The target is a twin-arginine translocation signal domain-containing protein from an Acidobacteriota bacterium.

Target sequence: MQPITRRKFSQIISAAGLAGTALLETMYAEMQDAGGISLESVRSFLALSGTKVQDDQIVSVQASLERALDSMKRIRDRTVPQNREPAVIFRVRR

Starting antibody Fv, numbered sequentially along each chain: VH: EVQLQQSGAELVKPGASVKLSCKASGYTFTDSVMHWVKQRPGRGLEWIGRINAGSDRTKYNLKFKSKATLTVDKPSSTAYMQLSSLTSEDSAVYYCARQQIGFYWTLDYWGQGTTLTVSS VL: QAVVTQESALTTSPGETVTLTCRSSTGAKISDYYVNWVQEKPRHLFTGLIGGTSYRVPGVPARFSGSLIGNKAALTITGAQTEDEAIYFCALIDIHYVVFGGGTKLTVL

Modelled complex:
């Protein structure tokens, strides 16, 4: 299974509309709390994408999602004045 | 290189409090989570809790929620654990361990441990 | 929260392949957790080896590998060496907690 790029992550979230937005907010909150996302959130993402994976592949999906979320946070932090309230910027970092 | 340098051994009396430290170097401290672990002889490892060094958000094992307080000092890249109302059950070696974002929730680097002895 | 079961002790010889296992004592699905393997050597020297199924911490020898086998996590040492004599802990990790197994003492004779 290919790693999930920031671009592909954003495409899947956008295509899922309100459900995608709600999941993104959940994942971001989990990253702020725990520095990582729950396996429940990984399974929810896979459900939105229509992708089925074996149980032993779920952890690699989780790692790809966390890297995508962290990249999105770093892009946001470079382009927003310093404050306590996050602003999310959906742009591919590189 | 990544290093976690813990504070030295502590000998304290019952009822006191102690603050243990874990100084990180060789990586971006605020992009990580610090975990704290207790080891007693013959009793294995017990997870105390974690603190996200960037957000200051904490999570505690319920067993330790009224015992331990986790904090960070971002300018010095140092994590702290305060243990309160010490008893002989708190005598142990305490470790800090790093979790890096996007690396499989891996506790990859561990401090050398701090021995705490609670004795009257 | 889960109780984690490991073999208490295993003995192997240099050059042999040995597999350590880790499971939830409650029967919970191992795929619901982020599994870690950690090595303890004398004088409290702890080293992270494996996170998840495929991630080997940089600097860890390639003879160490992690996998899922049925409803267990496994740490395999392919071609064990005398310096691999140590205690090996698995940890089951989720967003709410971390639970360590009791550790497996590996003896290499």
């Amino acid at each position: 299974m290919q790693p999930i790029t920031r671009r592909k992550f954003s495409q899947i979230i956008s295509a899922a509309g309100l459900a995608g937005t709600a999941l993104l907010e959940t994942m971001y909150a989990e990253m702020q709390d725990a520095g990582g996302i729950s396996l429940e959130s990984v399974r929810s993402f896979l459900a939105l994408s229509g992708t089925k994976v074996q149980d032993d592949q779920i952890v690699s999906v989780q790692a790809s999602l966390e890297r995508a979320l962290d990249s999105m946070k770093r892009i946001r932090d470079r382009t927003v004045p310093q404050n306590r309230e996050p602003a999310v910027i959906f742009r591919v970092r590189r | 290189e990544v290093q976690l340098q813990q504070s030295g051994a502590e000998l304290v009396k019952p009822g006191a409090s102690v603050k243990l430290s874990c100084k990180a170097s060789g990586y971006t401290f605020t992009d990580s989570v610090m975990h704290w672990v207790k080891q007693r002889p013959g009793r294995g490892l017990e997870w105390i809790g974690r603190i996200n060094a960037g957000s200051d958000r904490t999570k505690y094992n319920l067993k330790f929620k009224s015992k331990a307080t986790l904090t960070v000092d971002k300018p010095s890249s140092t994590a702290y654990m305060q243990l309160s109302s010490l008893t002989s059950e708190d005598s142990a070696v305490y470790y800090c361990a790093r979790q890096q974002i996007g690396f499989y929730w891996t506790l990859d680097y561990w401090g050398q441990g701090t021995t705490l002895t609670v004795s009257s | 929260q889960a109780v984690v079961t490991q073999e208490s002790a295993l003995t192997t010889s240099p050059g042999e392949t040995v597999t350590l296992t880790c499971r939830s004592s409650t029967g919970a699905k191992i795929s619901d957790y982020y599994v870690n393997w950690v090595q303890e050597k004398p004088r409290h020297l702890f080293t992270g080896l494996i996170g998840g199924t495929s991630y080997r911490v940089p600097g860890v020898p390639a003879r160490f590998s992690g996998s899922l086998i049925g409803n267990k996590a496994a740490l395999t040492i392919t071609g064990a060496q005398t310096e691999d004599e140590a205690i090996y802990f698995c940890a089951l990790i989720d967003i709410h907690y971390v639970v360590f197994g009791g550790g497996t003492k590996l003896t290499v004779l």

All structures and binding outcomes here are computed predictions, and none has been measured in an experiment.

Round 1. What do heavy-chain Phe103Tyr/light-chain Tyr33Asp do to the starting design?

Result: Predicted binding is about the same, so the starting design remains the template, the best design so far. Neither position makes much contact before or after. Elsewhere, heavy-chain Asp31 gains a salt bridge with target Arg74, while light-chain Ser31 loses its hydrogen bond to target Asp55.

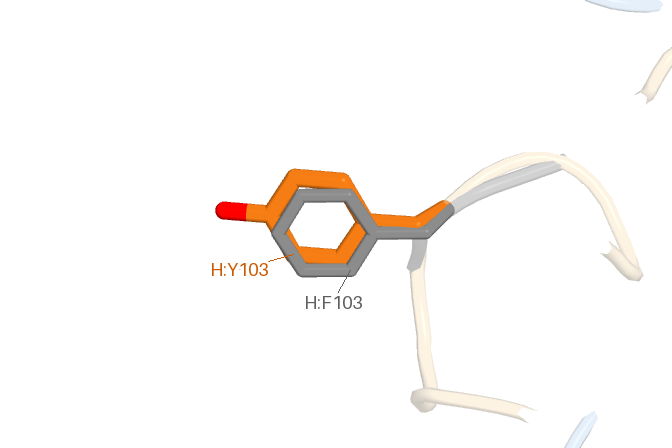
Heavy-chain Phe103Tyr, with the old side chain gray and the new one orange; target residues, otherwise blue, are too distant to appear. The close-ups each come from a single predicted structure, whose polar contacts are dashed; the description keeps to bonds found in a majority of the models.

Round 2. How does heavy-chain Asn52Trp fare?

Result: Predicted binding is far weaker, and the template stays. Asn52 hydrogen-bonds to the backbone of target Met31 and Gln32. With tryptophan the complex cannot be placed reliably, perhaps because the large ring does not fit so close to that backbone.

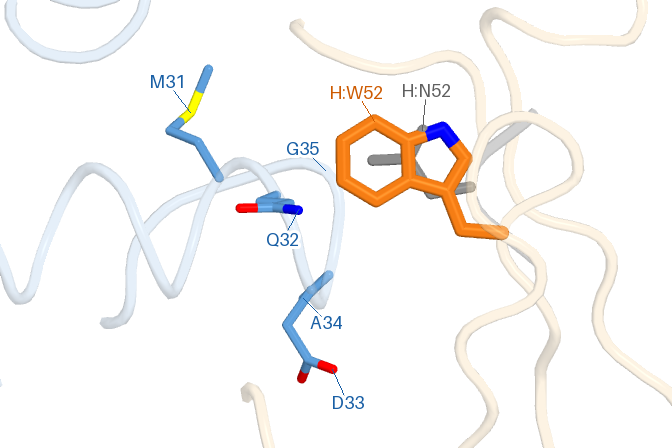
Heavy-chain Asn52Trp beside target Met31 through Gly35.

Round 3. What follows from reversing a charge with heavy-chain Arg57Glu?

Result: Little changes in predicted binding, and the substitution is set aside. Arginine's salt bridge with target Asp33 goes, while glutamate rests against target Gln32 and Asp33. Heavy-chain Arg50 now pairs with that aspartate, which may compensate.

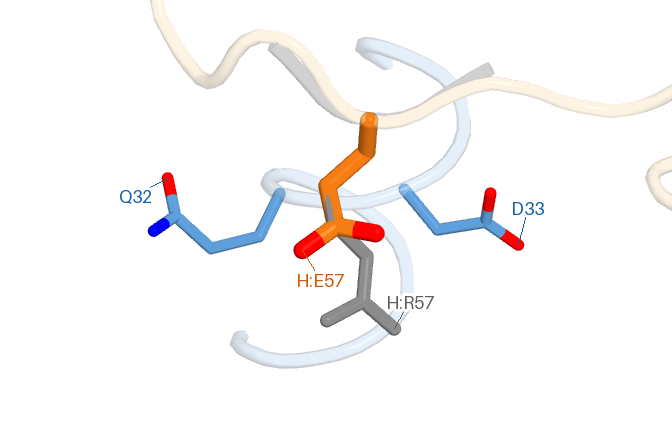
Heavy-chain Arg57Glu with target Gln32 and Asp33.

Round 4. What happens with heavy-chain Ser55Arg/light-chain Ser31Pro?

Result: The pair weakens predicted binding and is dropped. Heavy-chain Ser55 hydrogen-bonds to the backbone of target Gln32, whereas arginine brings positive charge near target Lys73. The light-chain proline keeps a backbone hydrogen bond to target Arg43 but loses serine's hydrogen bond and packing with target Asp55. Either change could be responsible.

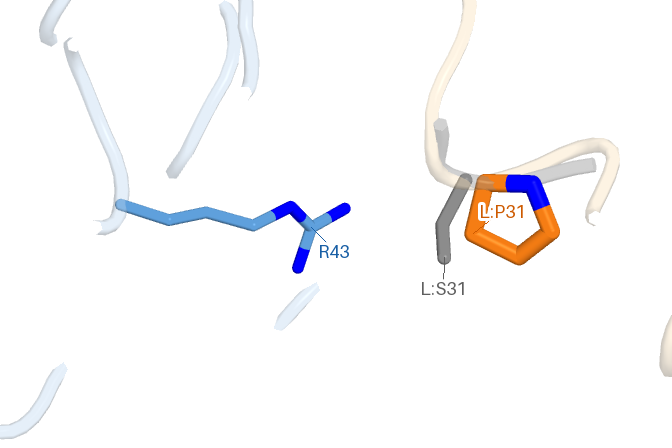
Light-chain Ser31Pro near target Arg43, with the old binder laid onto the new pose.

Round 5. Does light-chain Tyr33His make a difference?

Result: Predicted binding holds level, and the template is unchanged. Both rings only graze target Leu39, suggesting that this position contributes little.

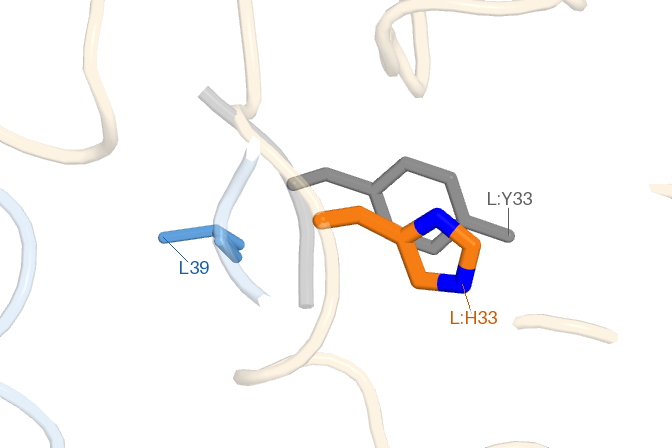
Light-chain Tyr33His next to target Leu39.

Round 6. What does light-chain Tyr34Lys do?

Result: Predicted binding is stronger, and this becomes the template. Tyrosine hydrogen-bonds to the backbone of target Ile37 and lies against target Leu39 and Gln62; lysine lies against target Val59 and Gln62. Heavy-chain Trp105 trades its contacts with target Ile37 for packing against target Glu66, and heavy-chain Tyr104 leaves target Val59. Heavy-chain Asp31 pairs with target Arg74, and light-chain Asp32 meets target Leu39. Removing the bulky ring may let the loops settle more favorably.

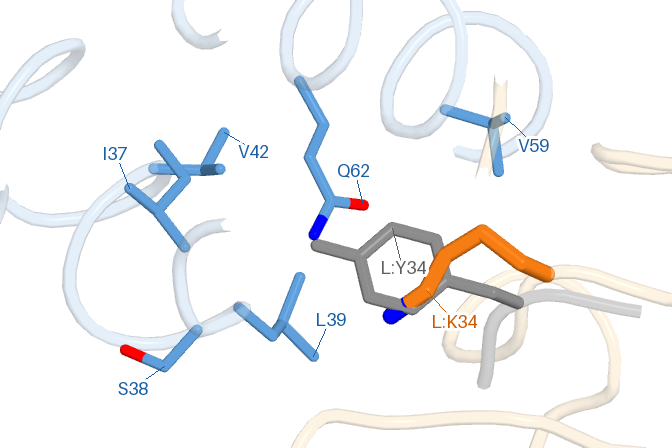
Light-chain Tyr34Lys among target Ile37, Leu39, Val59 and Gln62.

Round 7. How does the template respond to heavy-chain Asn52Leu?

Result: Binding is predicted to be weaker, so asparagine stays. Leucine touches target Ala34 and Gly35, but its side chain cannot hydrogen-bond to the target backbone. Heavy-chain Ser55 also loses packing against target Gln32, and heavy-chain Gln99 and Trp105 lose contacts with target Ala34. Since leucine is close to asparagine in size, polarity seems to matter here.

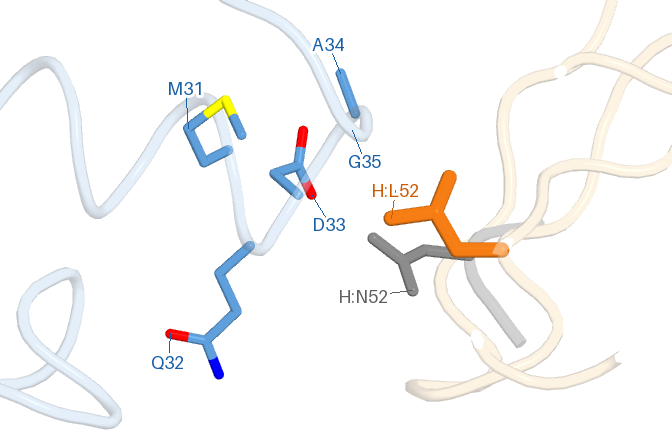
Heavy-chain Asn52Leu alongside target Met31 through Gly35.

Round 8. What comes of heavy-chain Arg57Gln/Trp105Phe?

Result: Predicted binding is much weaker, and neither is kept. Glutamine touches target Gln32 and Asp33 without arginine's salt bridge. Phenylalanine still covers target Ala34 and Gly36, but loses tryptophan's packing and hydrogen bond with target Glu66, which now pairs with light-chain Lys34. Because round 3 tolerates losing heavy-chain Arg57, tryptophan's removal is the likelier cause, though it is not tested alone.

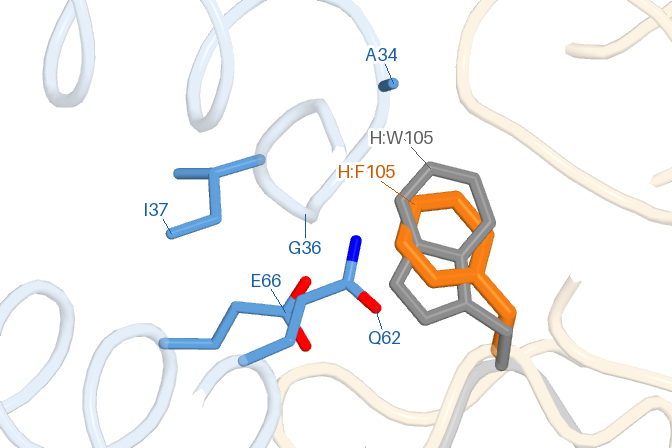
Heavy-chain Trp105Phe with target Ala34, Gly36 and Glu66.

Round 9. What is the effect of heavy-chain Arg50Met?

Result: It gives weaker predicted binding and is discarded. Methionine sits against target Ala34 as arginine does, but heavy-chain Gln99 loses its hydrogen bond to that residue's backbone. New packing, including heavy-chain Ile101 against target Asp70, apparently does not make up for it.

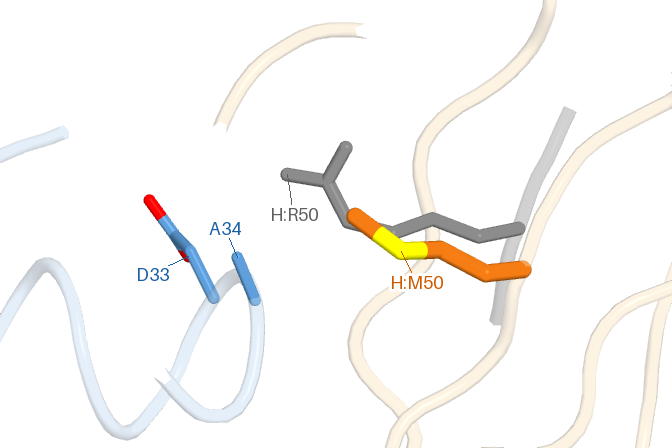
Heavy-chain Arg50Met beside target Asp33 and Ala34.

Round 10. How do heavy-chain Thr58Ile/light-chain Lys34Pro fare?

Result: Together they strengthen predicted binding, and both enter the template. Isoleucine just brushes target Asp33, where threonine has no steady contact, and proline retains lysine's packing against target Val59 and Gln62. Light-chain Lys29 no longer sits near the like-charged target Arg43, although some packing is lost elsewhere. Less repulsion or a stiffer loop might help, but neither substitution can be credited alone.

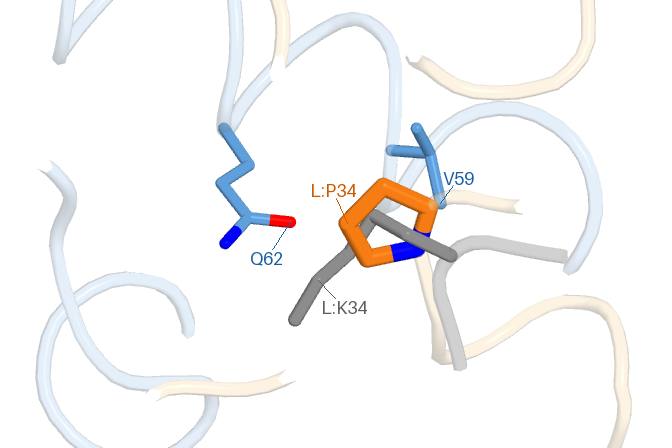
Light-chain Lys34Pro with target Val59 and Gln62.

Round 11. What do heavy-chain Asp31Gln/Ile101Thr change?

Result: Predicted binding is essentially unchanged, so the template stands. Glutamine replaces the salt bridge to target Arg74 with a hydrogen bond. Threonine, like isoleucine, rests on target Gly35, whose backbone gains a hydrogen bond with that of heavy-chain Gly102. Keeping the same partners may explain the tie.

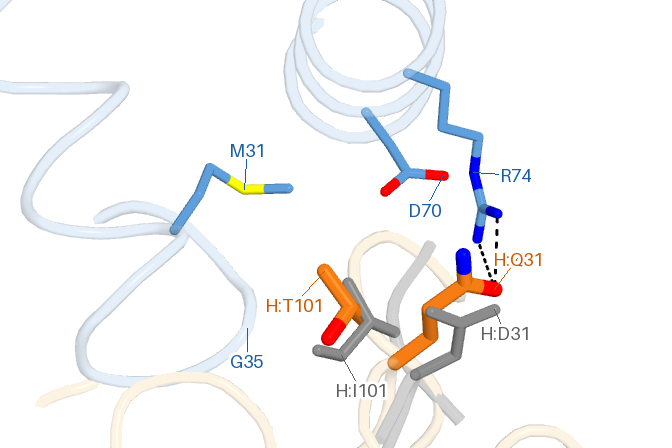
Heavy-chain Asp31Gln/Ile101Thr with target Met31, Gly35, Asp70 and Arg74.

Round 12. What happens with heavy-chain Arg57Tyr/Ile101His?

Result: Predicted binding comes out weaker, and the pair is left behind. Tyrosine keeps the contact with target Asp33 and adds target Gln32, while histidine stays against target Gly35. Hydrogen bonds are even gained nearby, so the contacts do not explain the decline.

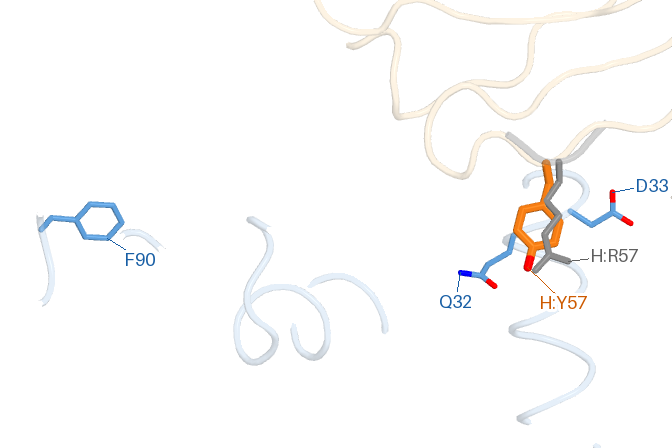
Heavy-chain Arg57Tyr near target Gln32, Asp33 and Phe90.

Round 13. Where do heavy-chain Gly102Asp/light-chain Ser31Arg lead?

Result: Predicted binding is far weaker, and the template is retained. The glycine lightly touches target Gly35 and Arg67, and the serine skims target Asp55, Ile58 and Val59. No reliable arrangement emerges for the variant. Larger, charged side chains may crowd either site, or the heavy-chain loop may need glycine's flexibility.

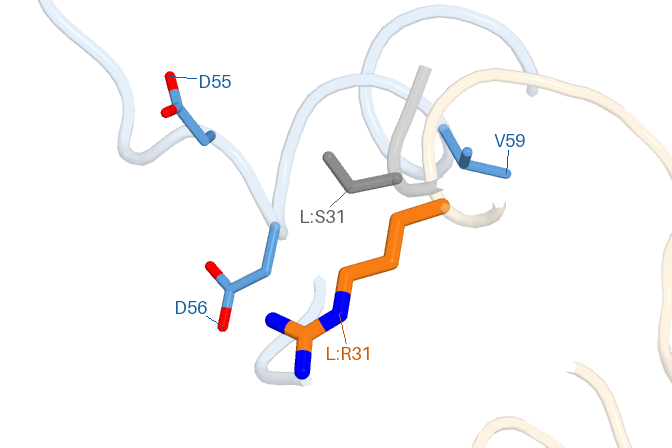
Light-chain Ser31Arg with target Asp55, Asp56 and Val59.

Round 14. Does heavy-chain Arg57Asn make a difference?

Result: Predicted binding stays much as it is, and arginine remains. Asparagine preserves the packing against target Asp33 and adds a hydrogen bond to the backbone of target Gln32. That bond may bring little net benefit because it replaces bonds to water.

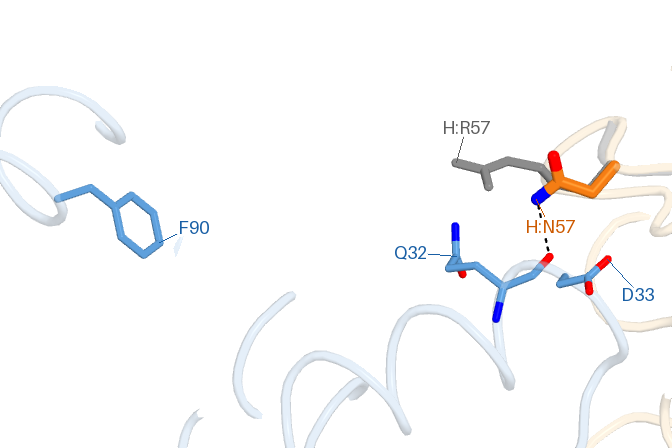
Heavy-chain Arg57Asn near target Gln32, Asp33 and Phe90.

Round 15. How does the template respond to heavy-chain Phe103Trp/light-chain Tyr33Leu?

Result: Predicted binding is comparable, and neither is adopted. Tryptophan reaches target Arg67, where phenylalanine has no lasting contact, and leucine grazes target Val59 just as tyrosine does. Both positions again look peripheral.

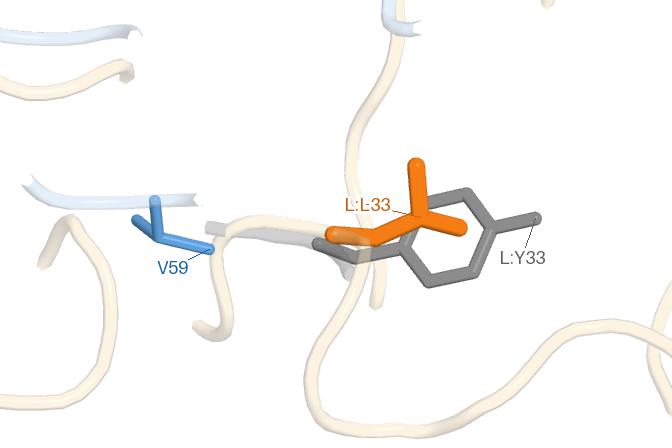
Light-chain Tyr33Leu next to target Val59.

Round 16. What comes of heavy-chain Asn52Asp/Ser55Thr?

Result: Far weaker predicted binding leaves the template in place. Both original residues hydrogen-bond to the backbone of target Gln32, and the variant cannot be positioned with confidence. Aspartate lacks asparagine's donor group and might repel target Asp33, while threonine's extra methyl could crowd the site. Their effects are not separated.

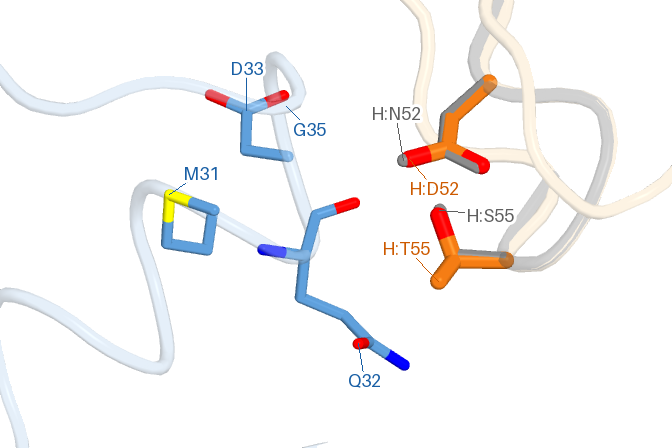
Heavy-chain Asn52Asp/Ser55Thr laid onto the earlier design's pose, with target Met31, Gln32, Asp33 and Gly35.

Round 17. What is the effect of heavy-chain Ile101Ser/light-chain Pro34Ile?

Result: Predicted binding roughly matches the template, which is kept. The heavy-chain serine exchanges packing against target Gly35 for hydrogen bonds to its backbone and to target Asp70. The light-chain isoleucine meets target Leu39 instead of Val59 and Gln62. Other contacts shift too, including heavy-chain Tyr104 losing its hydrogen bond to target Arg67, so gains and losses may cancel.

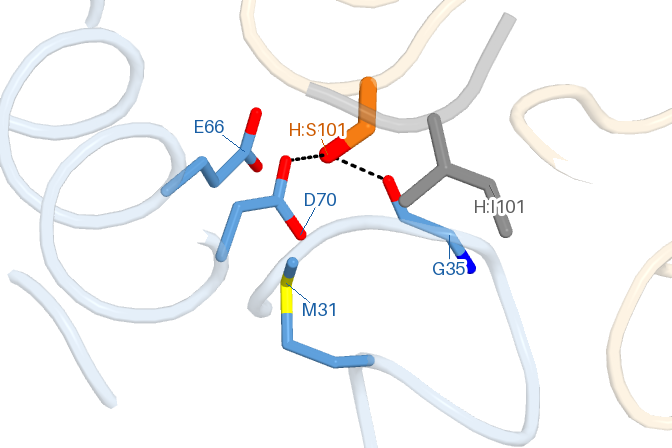
Heavy-chain Ile101Ser among target Met31, Gly35, Glu66 and Asp70.

Round 18. What does heavy-chain Arg50Ala do?

Result: Predicted binding weakens, and arginine is retained. Alanine loses both the salt bridge with target Asp33 and the packing against target Ala34, although heavy-chain Arg57 takes over the bridge. As with methionine, heavy-chain Gln99 loses its hydrogen bond to the target backbone, suggesting that Arg50 supports it.

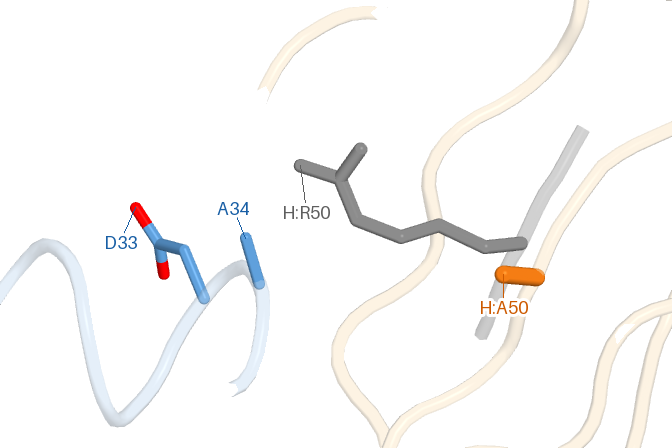
Heavy-chain Arg50Ala beside target Asp33 and Ala34.

The best design overall comes from round 10. It differs from the start by heavy-chain Thr58Ile/light-chain Tyr34Pro, its predicted binding is far stronger, and its interface is modelled with confidence.

Final sequence: VH: EVQLQQSGAELVKPGASVKLSCKASGYTFTDSVMHWVKQRPGRGLEWIGRINAGSDRIKYNLKFKSKATLTVDKPSSTAYMQLSSLTSEDSAVYYCARQQIGFYWTLDYWGQGTTLTVSS VL: QAVVTQESALTTSPGETVTLTCRSSTGAKISDYPVNWVQEKPRHLFTGLIGGTSYRVPGVPARFSGSLIGNKAALTITGAQTEDEAIYFCALIDIHYVVFGGGTKLTVL

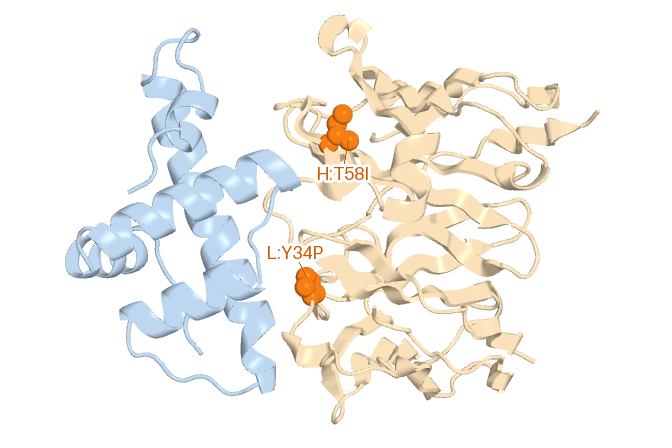
The final complex, with the target pale blue, the binder pale orange and the side chains that differ from the start as orange spheres.

The predictions favor a binder that grips the target from Gln32 to Gly36, where a helix runs into a loop. Small, neutral hydrogen-bonding side chains, heavy-chain Asn52 and Ser55, suit the backbone there. Heavy-chain Arg50 supplies reach and positive charge at target Asp33, and heavy-chain Gln99 bonds to the backbone of target Ala34. Heavy-chain Trp105 offers a broad ring that can also donate a hydrogen bond to target Glu66.

Around this core, heavy-chain Tyr104 lies against target Ala63 and Arg67, and light-chain Ile95 against target Glu30, Ala34 and Ser38. Complementary charges pair heavy-chain Asp31 with target Arg74, light-chain Asp32 with target Arg43, and light-chain Lys29 with target Asp55. At light-chain position 34, the predictions favor a non-aromatic residue such as proline over tyrosine. Heavy-chain position 103 and light-chain position 33 appear tolerant.

The predictions argue against hydrophobic replacements for heavy-chain Arg50 or Asn52. On the less certain evidence of paired substitutions, they also discourage replacing heavy-chain Trp105 or Ser55, putting rings at heavy-chain positions 57 and 101 together, and adding bulk and charge at heavy-chain Gly102 and light-chain Ser31.